# Designing a minibinder for a bS18 acetyltransferase

The target is [ribosomal protein bS18]-alanine N-acetyltransferase from Lachnospiraceae.

Target sequence: MVISRMKTEDVTDAARIEEKIFSTPWSEQSFLEALEQEYTVFFAAKKKEHCVGYIGAYFAADEAEITNVAVEMEYRRRHIAEALVAEMQKEAAGRGTHSIFLEVRCSNTGAIALYQKMGFSICGTRRGFYEKPKEDAYVMVYTPEISTTTGED

Starting binder sequence: SRLEAYLRQLQEDLETFQAARARLLRLNAELAASPDGGSPAAKKGMASWRRNIKHYDLAIDRLKFKIEKVKAALQ

Here is the predicted structure of the unmutated complex.
Amino acid sequence: MVISRMKTEDVTDAARIEEKIFSTPWSEQSFLEALEQEYTVFFAAKKKEHCVGYIGAYFAADEAEITNVAVEMEYRRRHIAEALVAEMQKEAAGRGTHSIFLEVRCSNTGAIALYQKMGFSICGTRRGFYEKPKEDAYVMVYTPEISTTTGED
Amino acid sequence: SRLEAYLRQLQEDLETFQAARARLLRLNAELAASPDGGSPAAKKGMASWRRNIKHYDLAIDRLKFKIEKVKAALQ
Repeated sequence: MVISRMKTEDVTDAARIEEKIFSTPWSEQSFLEALEQEYTVFFAAKKKEHCVGYIGAYFAADEAEITNVAVEMEYRRRHIAEALVAEMQKEAAGRGTHSIFLEVRCSNTGAIALYQKMGFSICGTRRGFYEKPKEDAYVMVYTPEISTTTGED
Repeated sequence: SRLEAYLRQLQEDLETFQAARARLLRLNAELAASPDGGSPAAKKGMASWRRNIKHYDLAIDRLKFKIEKVKAALQ
């Protein structure tokens, strides 16, 4: 399992995974358009050159907005989502990002628990954010630890 | 000043995200008006753009909030 920057050859697999997971999945075109922008960062988790998971984010000023986190169903429970989130947190820290935001369905207790384990906390709610079915989103935030990890050592 | 440079960065990023959002709205409207706009494939593409627009909306809201805070601090 290798995590690296998403490339255009990964997009077909990413869109296929999107179709299985999200009620309003990103299209191949949406992934390609995003990869062209300088303010985006996407990582792919690959097994033998096949993308089995990915994470994407938009960066602006000192913040990031995670847009996608997904792992192929048969590859879940192998800490791949955790590794993808960790890779994005490392990227944000390297950029001096002060806050990473994401949205998650309020009913998605598994994802919420994962993000909390990774240091995110709920900071708000967006009513009716999701469709099919309509559902509120929790907004969660993580602050990279450059200034808070100086330690007492 | 450093704060004025930061304000300029925020304003440039806001403009960038507003333009990206506007482009997706235009693409959505053009596809909706096309001969194939009612097809399942077109509806999926438009839904994909609408989901992305929501992410831009969130980022734009946060940028606007920061801009107001920085402007107040520069008084």

All structures and binding effects described here come from computation, and none has been measured.

## Step 1: F17M/R62K

Pairing F17M in the binder's first helix with R62K in its second makes predicted binding much weaker than for the starting design, which remains the reference for comparison.

In the reference, binder F17 rests against target Y39, Y58 and A60, a largely hydrophobic patch. Binder R62 forms salt bridges with target E63 and E65 and lies against F101. The variant cannot be placed reliably on the target, so its contacts are unknown. Methionine gives up a flat ring, and lysine lacks arginine's broad hydrogen-bonding tip. Either loss could be responsible.

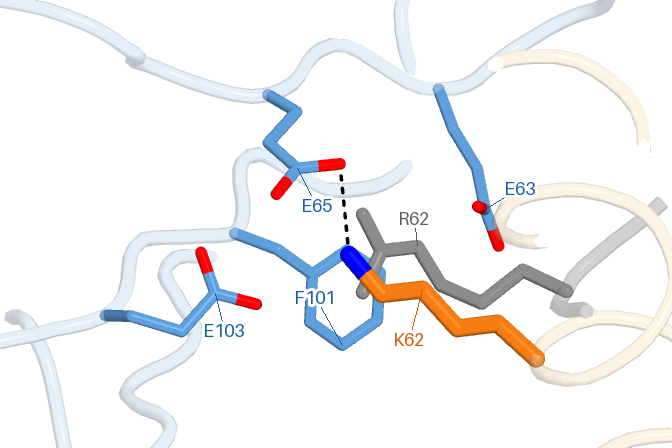
R62K near target E63, E65, F101 and E103, with the old side chain in gray, the new one in orange and target residues in blue. Dashes in these pictures mark polar contacts in a single prediction; the text follows the consensus of the predictions, so the two can differ.

## Step 2: R51K

R51K, in helix 2, gives a much poorer predicted binder than the reference.

Binder R51 does several jobs: it pairs with target E18, leans on F22 and W26, and hydrogen bonds to the backbone of T24 and T67. No dependable complex emerges with lysine. The charge is unchanged, so the likely loss is arginine's planar guanidinium group, which can donate hydrogen bonds in several directions while lying against aromatic rings.

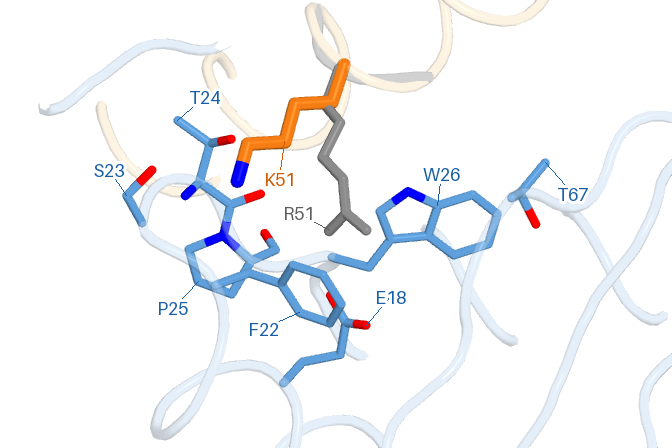
R51K overlaid on the reference pose, among target residues including E18, F22, T24, W26 and T67.

## Step 3: K66T

With K66T, farther along helix 2, predicted affinity is much lower.

Binder K66 makes salt bridges to the neighboring target acids D62 and E63. Threonine is neutral and probably too short to reach them, and its branched side chain is less suited to a helix. These explanations are inferences from the reference, since the variant has no trustworthy bound model.

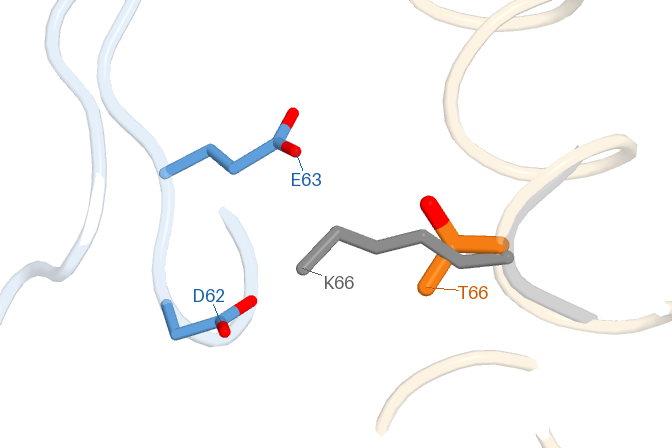
K66T superimposed on the reference pose beside target D62 and E63.

## Step 4: F17L

Predicted binding is weaker when helix 1 carries F17L.

Where the phenylalanine touches target Y39, Y58 and A60, leucine keeps only Y39. Binder L63 also loses its contact with target A60. Being hydrophobic is apparently not enough at this position, and the ring's length and flat face seem to help it span the patch.

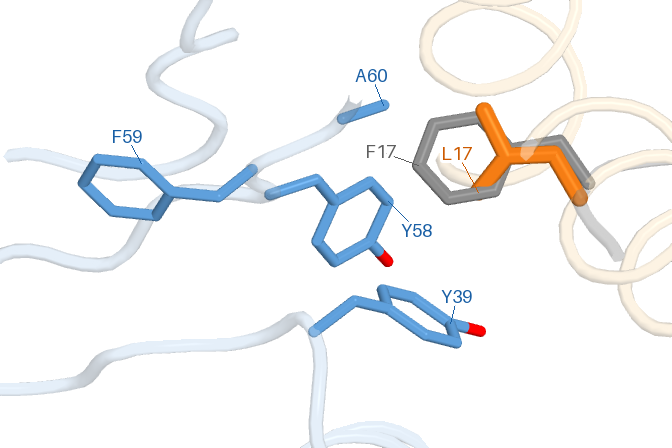
F17L with target Y39, Y58, F59 and A60.

## Step 5: K44Y

The helix 2 replacement K44Y leaves predicted affinity far lower than the reference's.

Binder K44 forms a salt bridge with E19, on a target helix. Tyrosine can donate a hydrogen bond, but it has no positive charge to offer the glutamate. The prediction does not settle on a bound arrangement, so the missing charge pair is a plausible cause, as is the bulk of the ring.

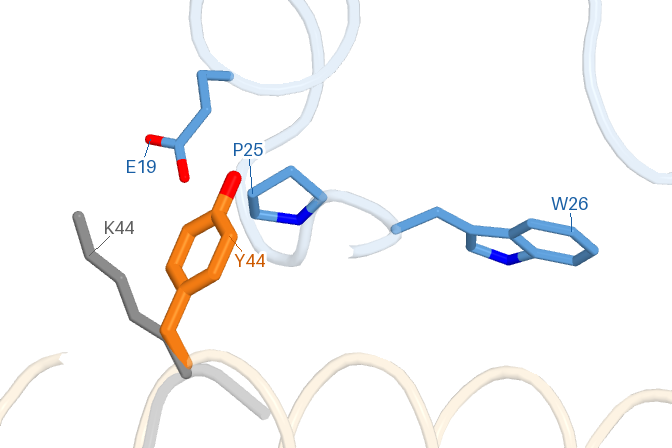
K44Y laid over the reference pose near target E19, P25 and W26.

## Step 6: A20Y

A20Y, in helix 1, makes the design a much poorer predicted binder.

Binder A20 only grazes target Y39. Tyrosine makes fuller contact with it, but binder T16 loses its own contact with that ring, and binder D13 no longer rests against target A60. The larger side chain may prop helix 1 away from the surface, so that a local gain costs more elsewhere.

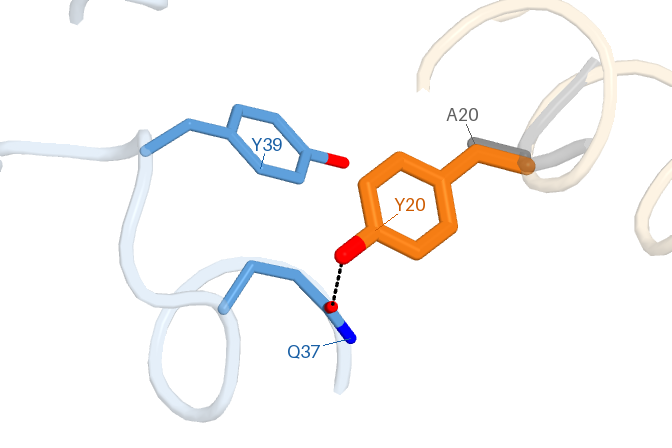
A20Y next to target Q37 and Y39.

## Step 7: F17Y/R62E

Combining F17Y in helix 1 with R62E in helix 2 results in far weaker predicted binding.

There is no reliable complex to inspect, but the reference suggests two problems. Tyrosine adds a polar hydroxyl where binder F17 meets target Y39, Y58 and A60. Glutamate puts a negative charge where binder R62 pairs with target E63 and E65, inviting repulsion. This step cannot separate the two effects.

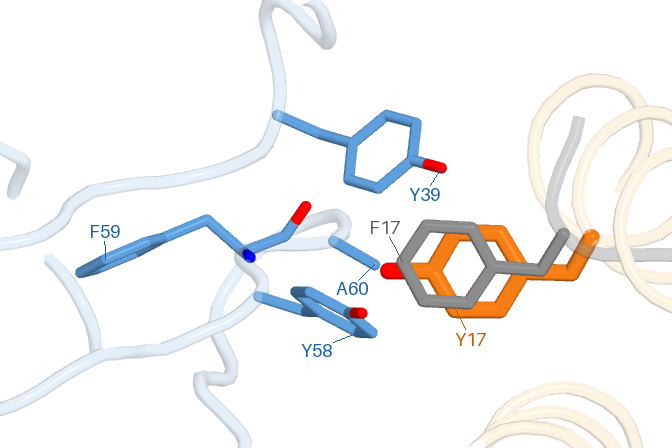
F17Y overlaid on the reference pose with target Y39, Y58, F59 and A60.

## Step 8: K44H

Predicted affinity is much lower with K44H in helix 2, so the starting design is still the reference.

Histidine is shorter than lysine and mostly uncharged at neutral pH, and this variant also lacks a convincing placement on the target. Both replacements tried here remove a flexible cation, which suggests that the salt bridge to target E19 matters.

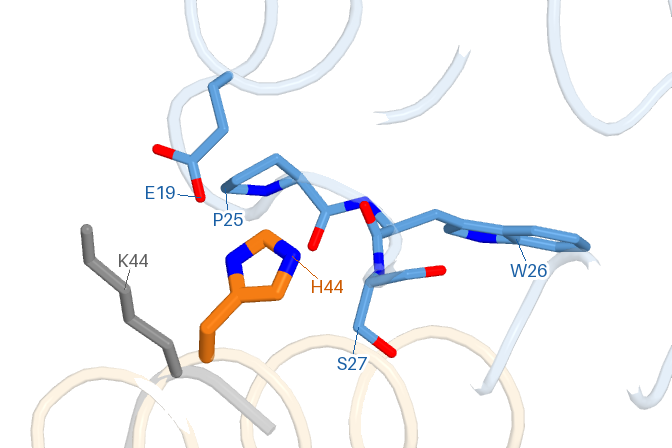
K44H superimposed on the reference pose near target E19, P25, W26 and S27.

## Step 9: N52Q/Y56I

N52Q/Y56I changes neighboring turns of helix 2, and predicted binding is stronger. This variant becomes the reference.

Binder N52 touches target W26 and Y58 and hydrogen bonds to the latter. The longer glutamine stays against W26 but bonds to target S30 instead. At binder position 56, isoleucine keeps the contact with target Y58 and gives up tyrosine's packing and hydrogen bond with Y39.

The surroundings adjust too. Binder A20 now meets target Y39, and binder H55 meets target Y58. Meanwhile, binder D13 leaves target A60, binder K54 loses its salt bridge to target E131, and binder R62 comes near the similarly charged target R126. A smaller residue at 56 may let the helices settle more comfortably over the target's tyrosines, but neither replacement can be credited alone.

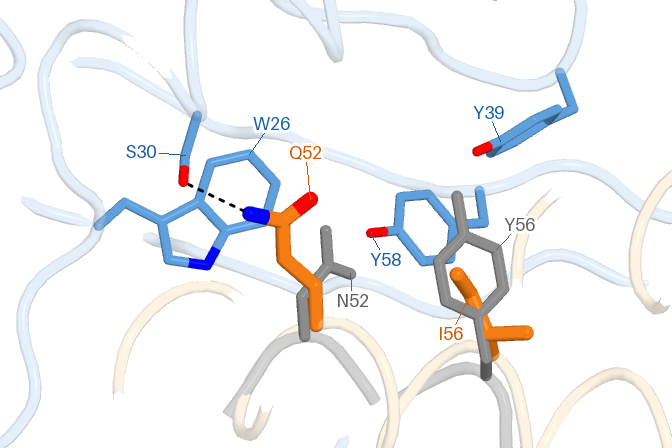
N52Q/Y56I with target W26, S30, Y39 and Y58.

## Step 10: S48V

Adding S48V to helix 2 of the new reference gives lower predicted affinity.

Binder S48 sits against target W26 and hydrogen bonds to S30 and the backbone of S27. Valine preserves the tryptophan contact but has no hydroxyl for either bond. The link from binder Q52 to target S30 disappears as well, suggesting that serine supports a small polar network.

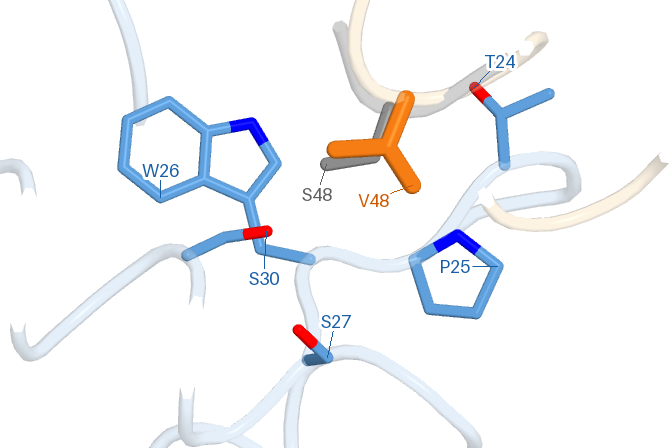
S48V beside target T24, P25, W26, S27 and S30.

## Step 11: F17T

The variant with F17T in helix 1 is a far poorer predicted binder.

In the current reference, binder F17 reaches target Y39, Y58, F59 and A60. Threonine only brushes A60. Binder L63 also loses target A60, and binder H55 shifts from target Y58 toward E103 and F129. Binder D13 gains contact with target A61, but these rearrangements apparently cannot make up for leaving the hydrophobic patch unfilled.

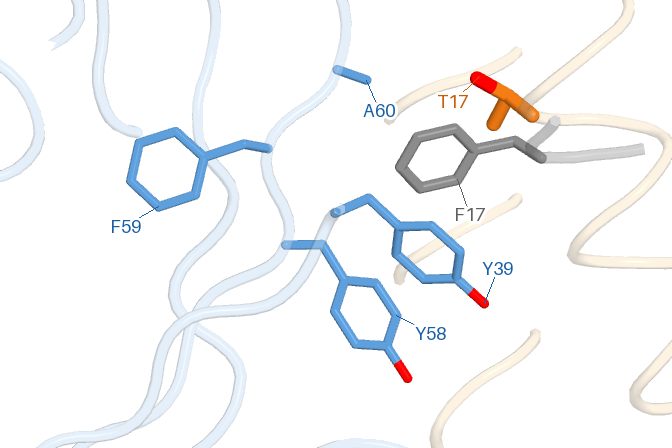
F17T with target Y39, Y58, F59 and A60.

## Step 12: F17D

F17D, at the same helix 1 site, makes predicted binding much weaker.

The modelling yields no credible bound structure. Aspartate is too small to cover the surface that phenylalanine does, and burying its charge against target Y39, Y58, F59 and A60 would probably mean shedding water with no positive partner in return.

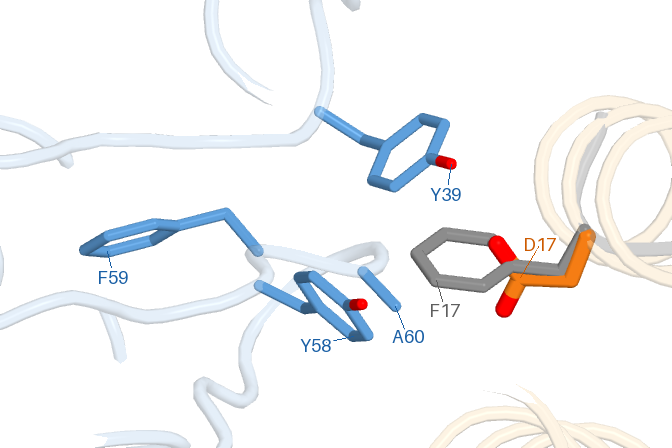
F17D laid over the reference pose among target Y39, Y58, F59 and A60.

## Step 13: Q9E/F17H

With both Q9E and F17H in helix 1, predicted affinity is far lower.

Binder position 9 has no persistent target contact before or after. Histidine at 17 retains target Y39 and A60 but misses Y58 and F59. Elsewhere, binder D13 gains contact with target A61, and binder Q52 bonds to target Y58. A smaller, more polar ring fitting poorly would agree with the other results at 17. However, Q9E adds negative charge to a binder facing an acidic surface and may contribute from a distance.

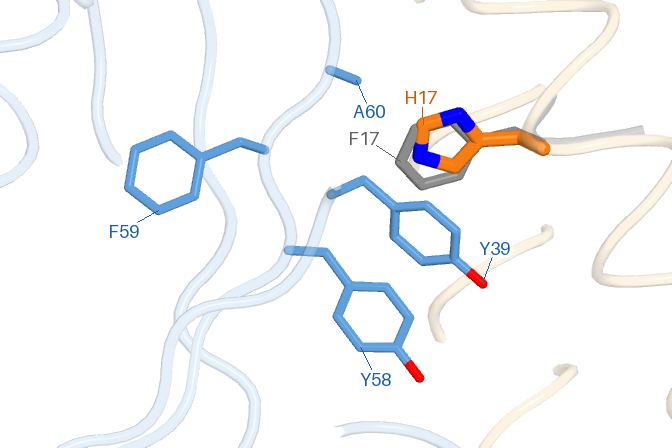
F17H with target Y39, Y58, F59 and A60.

## Step 14: R62I/L63V

The adjacent helix 2 replacements R62I/L63V produce a much poorer predicted binder.

In this reference, binder R62 forms salt bridges with target E65 and E103. Isoleucine keeps the contact with target F101 and touches E63, but cannot pair with an acid. Valine at binder position 63 still meets target A60, as leucine does.

Binder L58 also loses target R126 and F129, though there are gains elsewhere, including a restored salt bridge from binder K54 to target E131. Losing arginine's charge pairs is the likeliest explanation, but L63V may share the blame.

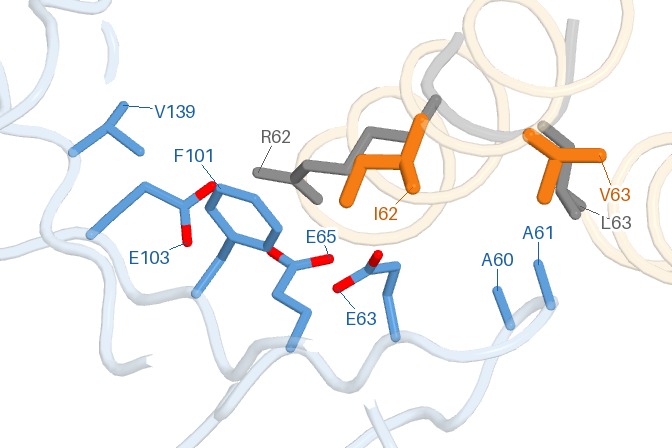
R62I/L63V among target residues including A60, E63, E65, F101 and E103.

## Step 15: D13A

D13A, in helix 1, gives higher predicted affinity and joins N52Q/Y56I in the reference.

Aspartate's hydrogen bond to the backbone of target A61 gives way to a nonpolar contact with the same residue. More of helix 1 then engages: binder Q9, R23 and L27 gain contacts with target A61, Q37 and E33, respectively. Alanine favors helices, takes up less room and removes a negative charge near target D62 and E63. Any of these could outweigh the lost hydrogen bond.

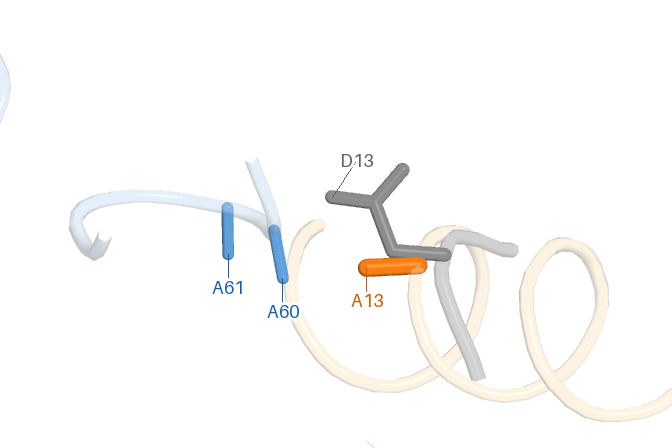
D13A beside target A60 and A61.

## Step 16: A59V

With A59V in helix 2, the design is a better predicted binder, and the replacement is kept.

Binder A59 scarcely reaches E65, on a target strand, whereas valine sits against it. The extra methyl groups may fill a small gap beside the glutamate's nonpolar stem. Binder L58 and L63 lose their respective contacts with target E65 and A60, but binder R62 is no longer close to target R126, which may ease repulsion.

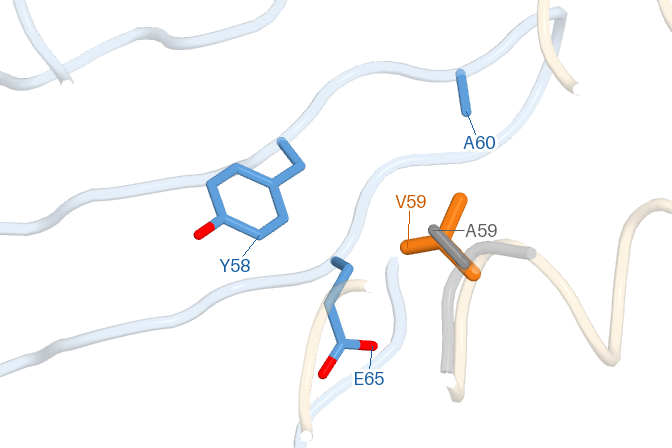
A59V with target Y58, A60 and E65.

## The final design: D13A/N52Q/Y56I/A59V

The best design in the series carries D13A/N52Q/Y56I/A59V. Its predicted binding is much stronger than that of the starting design, and its interface is modelled with confidence.

Final binder sequence: SRLEAYLRQLQEALETFQAARARLLRLNAELAASPDGGSPAAKKGMASWRRQIKHIDLVIDRLKFKIEKVKAALQ

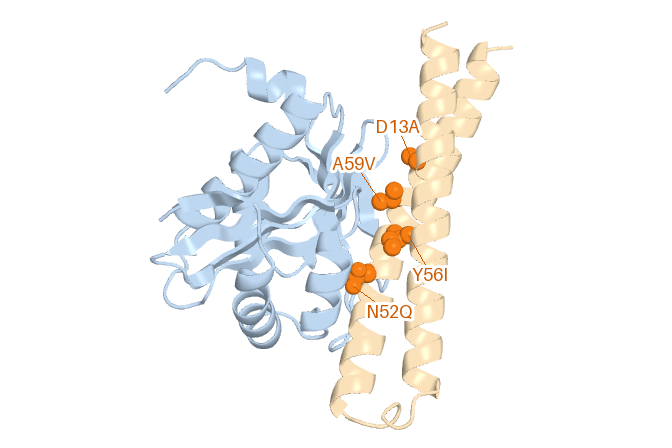
The whole final complex, with the target in pale blue, the binder in pale orange and the side chains of D13A/N52Q/Y56I/A59V as orange spheres.

## What this target wants from a binder

On helix 1, the predictions favor phenylalanine at binder position 17, spanning target Y39, Y58, F59 and A60. Leucine lowers predicted affinity, and small polar or charged residues lower it much more. On either side, binder positions 13 and 20 do better with alanine than with aspartate and tyrosine, respectively.

On helix 2, they favor long, positive side chains opposite the target's acids: binder K44 for target E19, R51 for E18, R62 for E63 and E65, and K66 for D62 and E63. Lysine is no substitute for arginine at 51. The case for R62 is less direct, because it is only ever replaced alongside another residue.

Between those charges, the preferred binder residues are a small hydrogen-bonding serine at 48, glutamine at 52 together with isoleucine at 56, and a compact valine at 59. S48 and Q52 both meet target W26 and S30, while I56 and V59 rest against target Y58 and E65.

The predictions argue against neutralizing these positive residues, removing the hydroxyl at 48, shrinking the side chain at 17 or crowding position 20. Added bulk helps at 59 and hurts at 20 even though both gain a contact, so each replacement is best judged across the whole interface.